Scientist: The target is a HigA family antitoxin from Pseudomonadota. Its site combines a loop near the N-terminus with neighbouring helices, and the binder is a nanobody.

Target sequence: MRTITRNAGIRQHNPPHPGEVLAGLWMGPLGLTVTAVADALGVSRKTVSKIVNGGGAITPEMAMRLELAFGASAQSWLGHQSAYDLWQVEQERARLAKQVQRIPQAA

Starting nanobody: EVQLVESGGGLVQPGGSLRLSCAASGGTSIWRIMGWFRQAPGKEREFVAAILVNYGDTAYADSVKGRFTISADNSKNTAYLQMNSLKPEDTAVYYCAKSSDGTYDDWGQGTLVTVSS

Folding the sequences together gives this model.
């Protein structure tokens, strides 16, 4: 297998929803319930549950709340969210390609 | 079904180092989150470290920060725990585990680490 050095311009294959990151890197390891996280973030249990289950997005405000509560930067949370969103759109590449014309670049 | 096999445990003097490995086989080979936990005799299992595979995001228990480093090699389906500056308090059975949805459902059999003079 070829080893490829990753950089900021390369999309990750099938990245996790940010809720999986929250649950697996933070909630599980720290023994935190949805209720405890909701209390710490100052939001409803439903809001946290949606994020953890992959049904809710990390907004910029939520990213800031997560930074304040856990210390992981708001930019990192938004990075996970945008990577996930782009992957969902990637599955539409062929359809979008039929609608979009390449703009010629100077040789 | 995923099987996780730890290796690299042993007896080491305080201040020494060990590197644990966790090899995954069977089932899907793609991990998102892998973690290390440990259990000392008479104590509850406790979190040590976790990594988001392919992204490198990591989390550590306060007791091991700066001494332990978690890493993964996705091409080998293997995760590692480099343990430096070992203390007698690090003596435990170390388990690797895989998370598929934020819950750690798949566990290895464990490898014993003993830190003693």

Colleague: All structures and binding effects here come from computation, not laboratory measurement. Numbering runs sequentially along each chain rather than by an antibody scheme.

Scientist: The binder's Tyr104, in CDR3, hydrogen-bonds to the target's Gly24 backbone and rests on Pro29. How does Tyr104Phe stack up against the starting design?

Colleague: Behind it in predicted binding, with no reliable pose. Phenylalanine keeps the ring but lacks the hydroxyl, so that hydrogen bond probably matters.

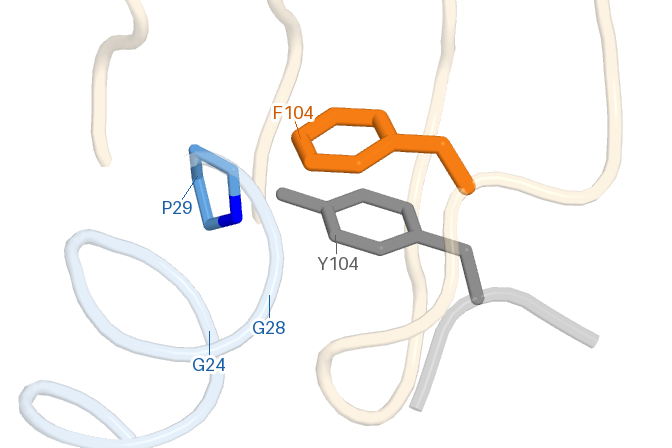
Tyr104Phe beside target Gly24 and Pro29, with the old side chain gray, the new one orange and target residues blue. Only one of the repeated predictions is pictured each time, with dashes for its possible hydrogen bonds; the description keeps to bonds found in a majority of the models.

Scientist: Arg32, in CDR1, hydrogen-bonds to the target's Asn14 and Pro15, lies against Pro16 and forms a salt bridge with Glu20. Does Arg32Asn weaken binding?

Colleague: Yes, it is predicted to, and the placement becomes uncertain. Asparagine may be too short to span that stretch.

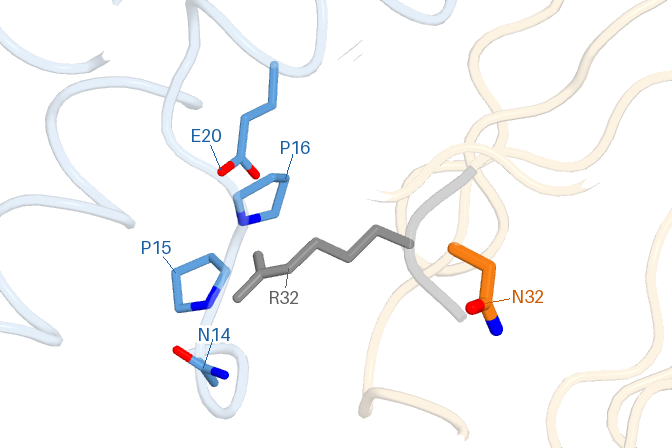
Arg32Asn beside target Asn14, Pro15, Pro16 and Glu20.

Scientist: Asn54, in CDR2, grazes the target's Gln12. Is Asn54Gly likely to hurt?

Colleague: No, the modelled interaction stays about the same. Glycine also grazes Gln12, so the side chain seems dispensable.

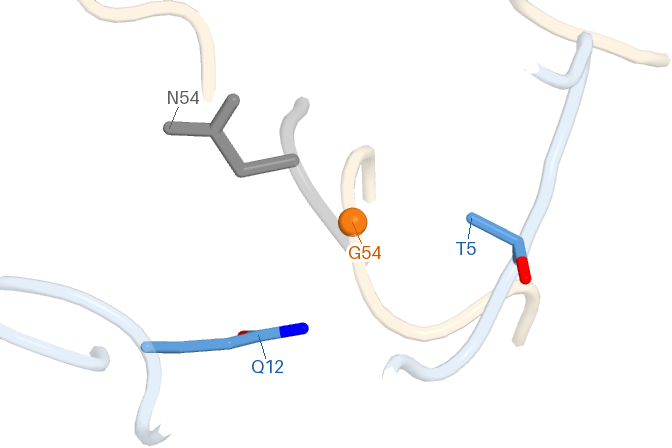
Asn54Gly near target Thr5 and Gln12.

Scientist: Take Ile33Ser, Ala50Gln, Asn54His and Gly102Met together. Ile33, in CDR1, sits against the target's Glu20, Gly24 and Leu25, while the others only brush the site. Would they tighten or loosen the grip?

Colleague: Loosen it greatly, in the prediction, leaving no dependable pose. Losing Ile33's hydrophobic packing is a suspect, but no single swap can be blamed.

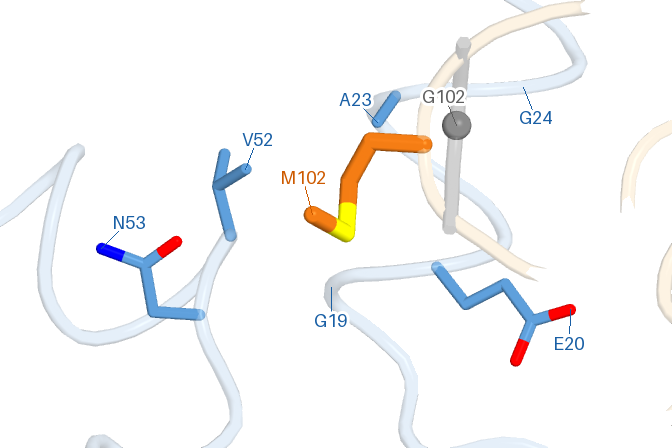
Gly102Met near target Glu20, Ala23 and Gly24, with the mutant laid onto the earlier pose.

Scientist: Asp101, in CDR3, has no steady target contact. Is Asp101Tyr favourable?

Colleague: It is predicted to be neutral. The ring reaches the target's Glu20, but that contact apparently adds little by itself.

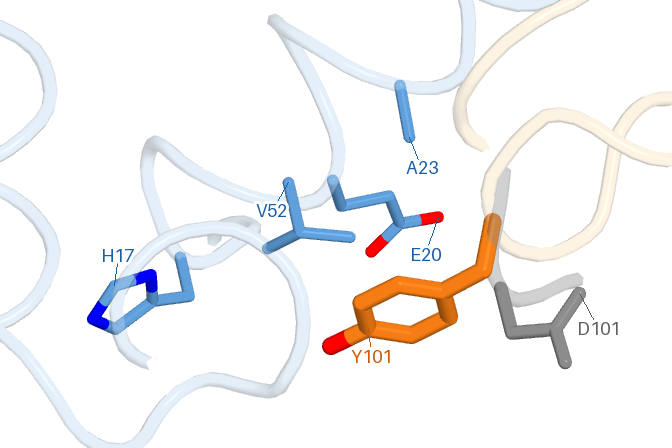
Asp101Tyr near target His17, Glu20 and Ala23.

Scientist: Consider Arg32Leu, Ile33Tyr, Asp57Thr and Gly102Asp. Besides the CDR1 contacts described, Asp57 in CDR2 hydrogen-bonds to the target's His80, and Gly102 in CDR3 skims the helix around Gly24. Does this mutant improve or spoil binding?

Colleague: It spoils predicted binding badly, and no trustworthy pose emerges. Several polar and packing contacts are disturbed at once, so the cause is unresolved.

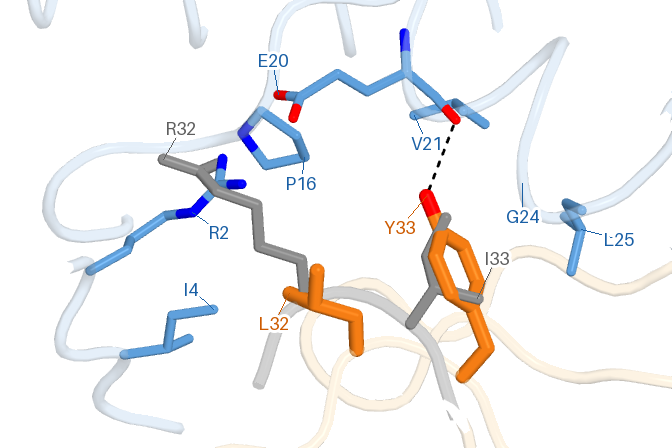
Ile33Tyr and Arg32Leu near target Pro16, Glu20, Gly24 and Leu25.

Scientist: Ser99, in CDR3, lightly touches the target's Glu20 and Gly24. How does Ser99His compare with the incumbent, still the starting design?

Colleague: Roughly level, as computed. Histidine lies against the target's Glu20, Ala23 and Gly24, but the binder's Arg32 stops packing on Glu20, perhaps cancelling any gain.

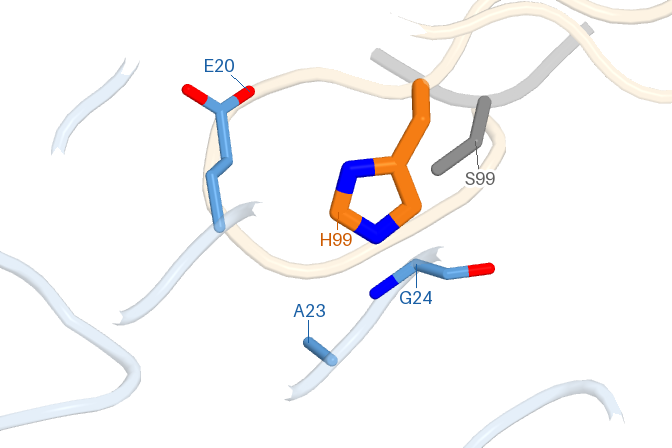
Ser99His beside target Glu20, Ala23 and Gly24.

Scientist: Does Ile33Leu weaken binding, at that position against the target's Glu20, Gly24 and Leu25?

Colleague: Yes, sharply in the model, which finds no convincing pose. Leucine is equally large and similarly hydrophobic but branches farther out, so shape probably matters here.

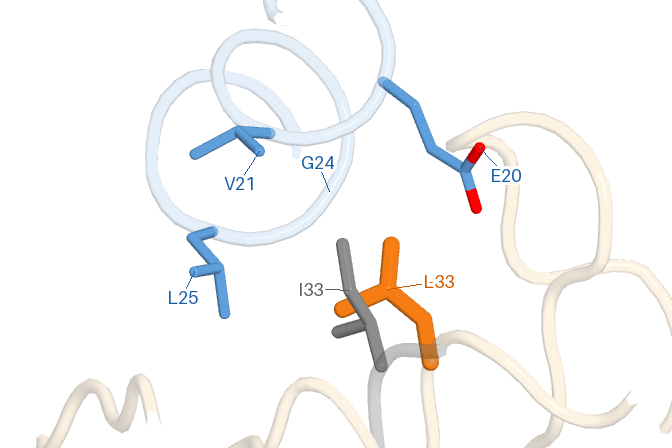
Ile33Leu beside target Glu20, Val21, Gly24 and Leu25.

Scientist: Combine Trp31Ile, Arg32Tyr, Asn54Gly and Asp101Tyr. Of the old residues, only Arg32 has substantial contacts, from the target's Asn14 to Glu20. Is this likely to hurt?

Colleague: No, it is expected to help, and this mutant becomes the incumbent. Tyr32 hydrogen-bonds to the target's Asn14 backbone and covers Pro15, Pro16 and Glu20, so the salt bridge is not essential. Tyr101's backbone bonds to Glu20, while Ile31 has no steady contact. The binder's Ile30 gains Asn14, and its Leu52 loses Pro16. Aromatic rings suit prolines, which may contribute, but credit belongs to the combination.

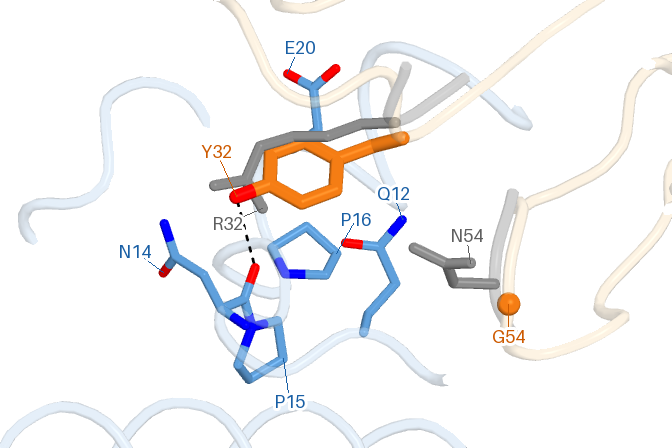
Arg32Tyr and Asn54Gly near target Gln12, Asn14, Pro15, Pro16 and Glu20.

Scientist: Asp57 now hydrogen-bonds to the target's Ser76 and His80. Would Asp57Asn tighten or loosen the grip?

Colleague: Loosen it severely, by prediction, with no settled pose. The shape hardly changes, which suggests those partners prefer a charged carboxylate with both oxygens accepting hydrogen bonds.

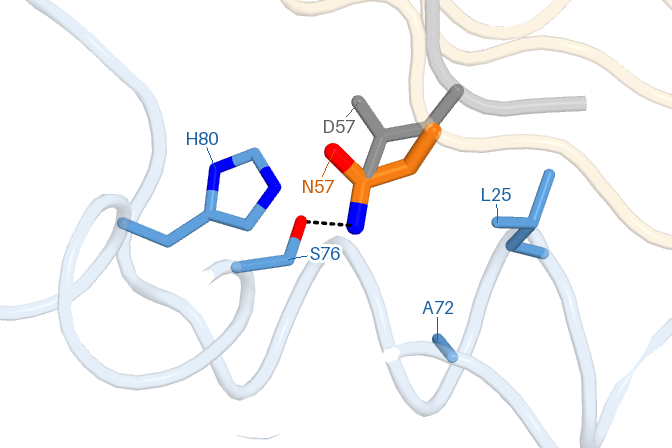
Asp57Asn beside target Ser76 and His80.

Scientist: Take Ile30Met, Ile33Ala, Ile51Val and Ser99Phe. Ile30 touches the target's Asn14, Ile33 sits on the Gly24 helix, and Ile51 and Ser99 only graze it. Is that favourable?

Colleague: No, it is computed to be unfavourable, and the pose shifts. Met30 meets the target's His13, Ala33 keeps only Leu25, Val51 makes no steady contact, and Phe99 covers Gly24 and Leu25. The binder's Tyr32 trades its Asn14 bond for one to His80. The new contacts apparently fail to replace the old.

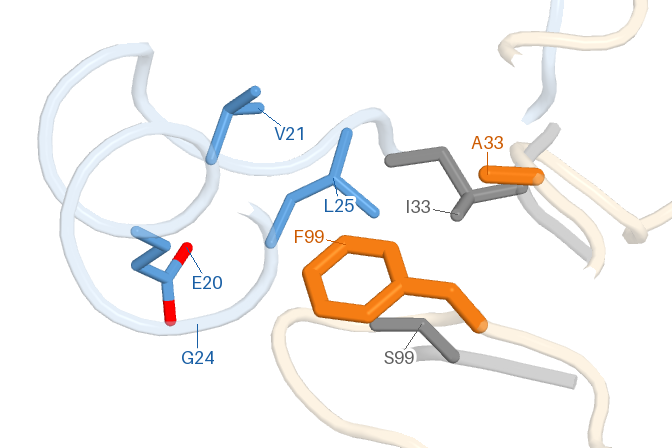
Ile33Ala and Ser99Phe near target Glu20, Gly24 and Leu25, with the old binder laid onto the new pose.

Scientist: Ala59, in CDR2, rests against the target's Leu25 and Trp26. Does Ala59Asn improve or spoil binding?

Colleague: It improves predicted binding greatly, giving a new incumbent. Asparagine keeps both contacts and adds a hydrogen bond to Leu25's backbone. Its amide probably satisfies an exposed carbonyl without sacrificing packing.

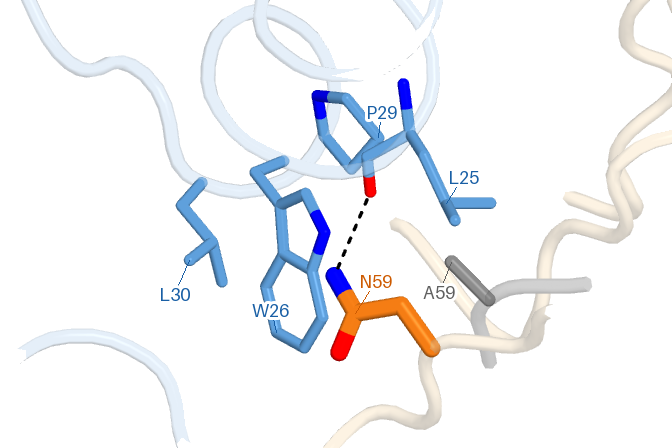
Ala59Asn beside target Leu25 and Trp26.

Scientist: Ala50, in CDR2, hardly reaches the target's Leu25. How does Ala50Asp stack up?

Colleague: Roughly level in the prediction, so it is not kept. The pose is different, though, with aspartate grazing the target's His13. The contacts don't explain the tie.

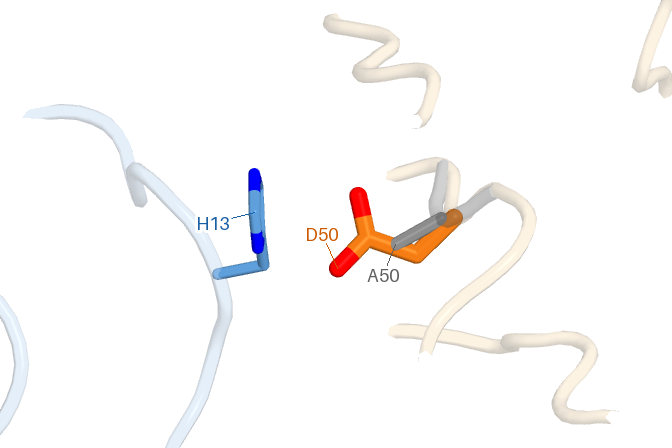
Ala50Asp near target His13, with the old binder laid onto the new pose.

Scientist: Consider Ile30Tyr, Thr58Tyr, Ser100Arg and Gly102Trp. Ile30 touches the target's Asn14, and the rest make only glancing contact. Do they weaken binding?

Colleague: Yes, as modelled. Arg100 bonds to the target's Asn14 backbone and forms a salt bridge with Glu20, Trp102 spreads over Gly19, Glu20, Val52 and Asn53, and Tyr30 meets His13. But the pose shifts, and the binder's Tyr32 loses Asn14 and both prolines, which may outweigh those gains.

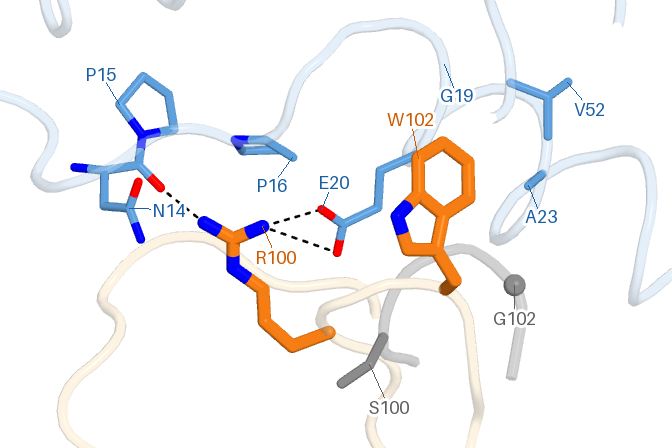
Gly102Trp and Ser100Arg near target Asn14, Glu20 and Val52, with the old binder laid onto the new pose.

Scientist: Ile33 still sits against the target's Glu20, Gly24 and Leu25. Is Ile33Tyr alone likely to hurt?

Colleague: Yes, the expected loss is large. Tyrosine adds hydrogen bonds to the target's Glu20 and Val21 backbones, but the pose shifts and the binder's Ile30 and Tyr32 lose their hold on Asn14. The ring seems to fit only by displacing its neighbours.

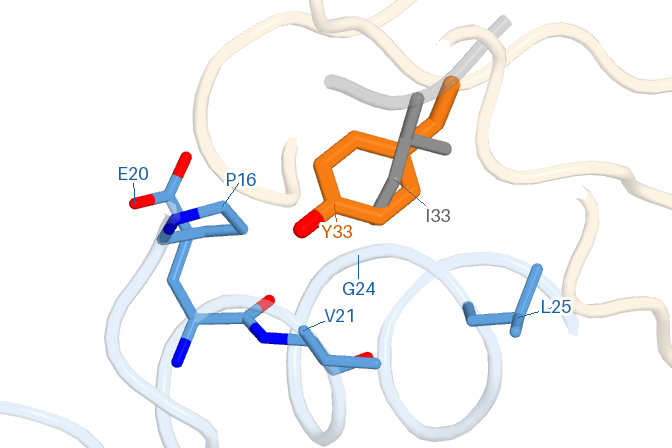
Ile33Tyr beside target Glu20, Val21, Gly24 and Leu25.

Scientist: Gly102 skims the target's Ala23, Gly24 and Gly28. Would Gly102Tyr tighten or loosen the grip?

Colleague: Loosen it, the prediction says. The ring reaches the target's Ala23, Met27 and Val52, but the binder's Ile30 loses Asn14, Ile33 loses Glu20, and Tyr101 loses its backbone bond. Glycine's smallness or flexibility may let CDR3 settle closely.

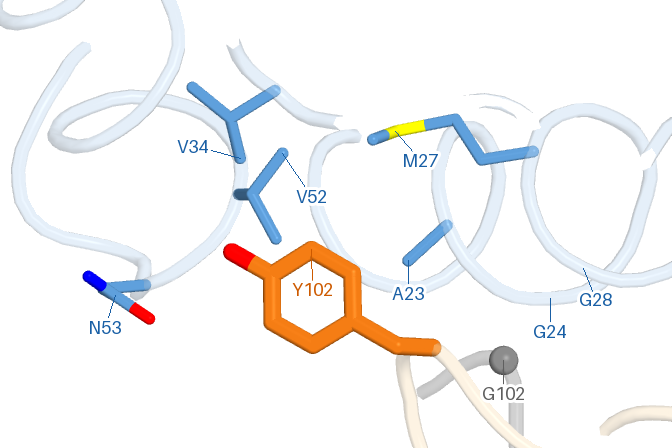
Gly102Tyr near target Ala23, Met27 and Val52.

Scientist: Tyr55, in CDR2, leans on the target's His80. Is Tyr55Gln favourable?

Colleague: Yes, it is predicted to be, and this mutant takes over as incumbent. Glutamine keeps the His80 contact and hydrogen-bonds to the target's Gln12. A flexible amide seems to suit these polar neighbours better than a ring.

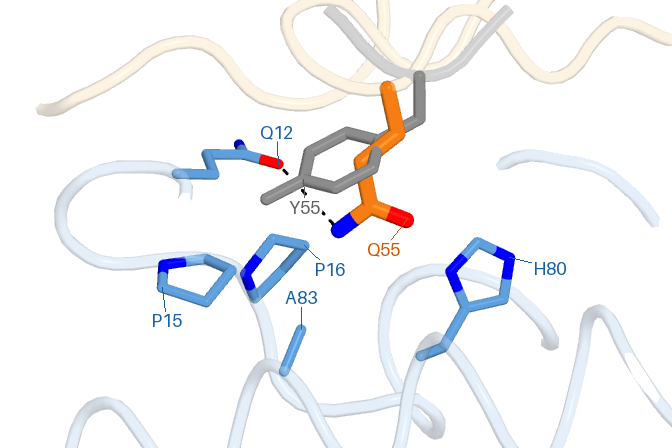
Tyr55Gln beside target Gln12 and His80.

Scientist: The binder's Leu52, in CDR2, nestles against the target's Val21. Does Leu52Ile improve or spoil binding?

Colleague: It spoils modelled binding badly, although isoleucine touches both Val21 and Leu25. The contacts don't explain that, but branching nearer the backbone may strain the fit.

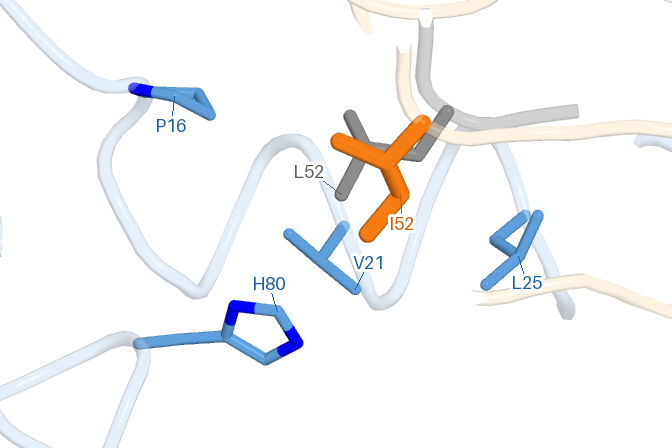
Leu52Ile beside target Val21 and Leu25.

Scientist: Which design comes out best?

Colleague: The one carrying Trp31Ile, Arg32Tyr, Asn54Gly, Tyr55Gln, Ala59Asn and Asp101Tyr. Its predicted binding is far better than the start's, with a confidently modelled interface.

Final nanobody: EVQLVESGGGLVQPGGSLRLSCAASGGTSIIYIMGWFRQAPGKEREFVAAILVGQGDTNYADSVKGRFTISADNSKNTAYLQMNSLKPEDTAVYYCAKSSYGTYDDWGQGTLVTVSS

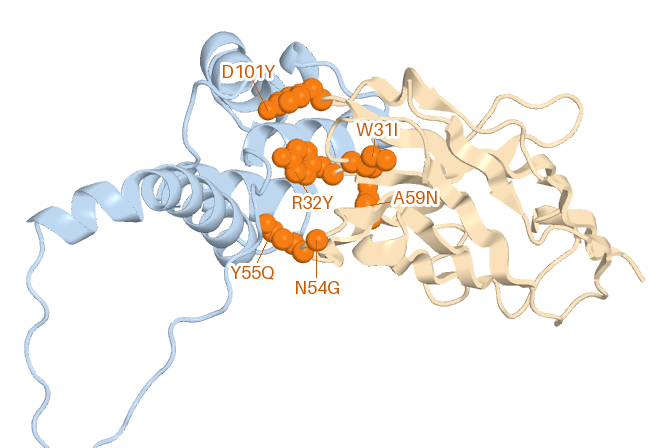
The final complex, with the target pale blue, the binder pale orange and side chains that differ from the start as orange spheres.

Scientist: What does this target want from a binder?

Colleague: The predictions favour a close fit on the helix holding the target's Val21, Gly24 and Leu25, using isoleucine at binder position 33 and leucine at 52. Even their isomers fare badly. Position 32 appears to need reach across the target's Asn14 and neighbouring prolines, and carries tyrosine in the best design.

Around that core, they favour specific hydrogen bonds: binder Tyr104 to the target's Gly24 backbone, Asn59 to the Leu25 backbone, Asp57 to Ser76 and His80, and Gln55 to Gln12. Avoid removing the hydroxyl at 104 or the charge at 57, and avoid bulk at 33 or 102, where new contacts come at the expense of established ones.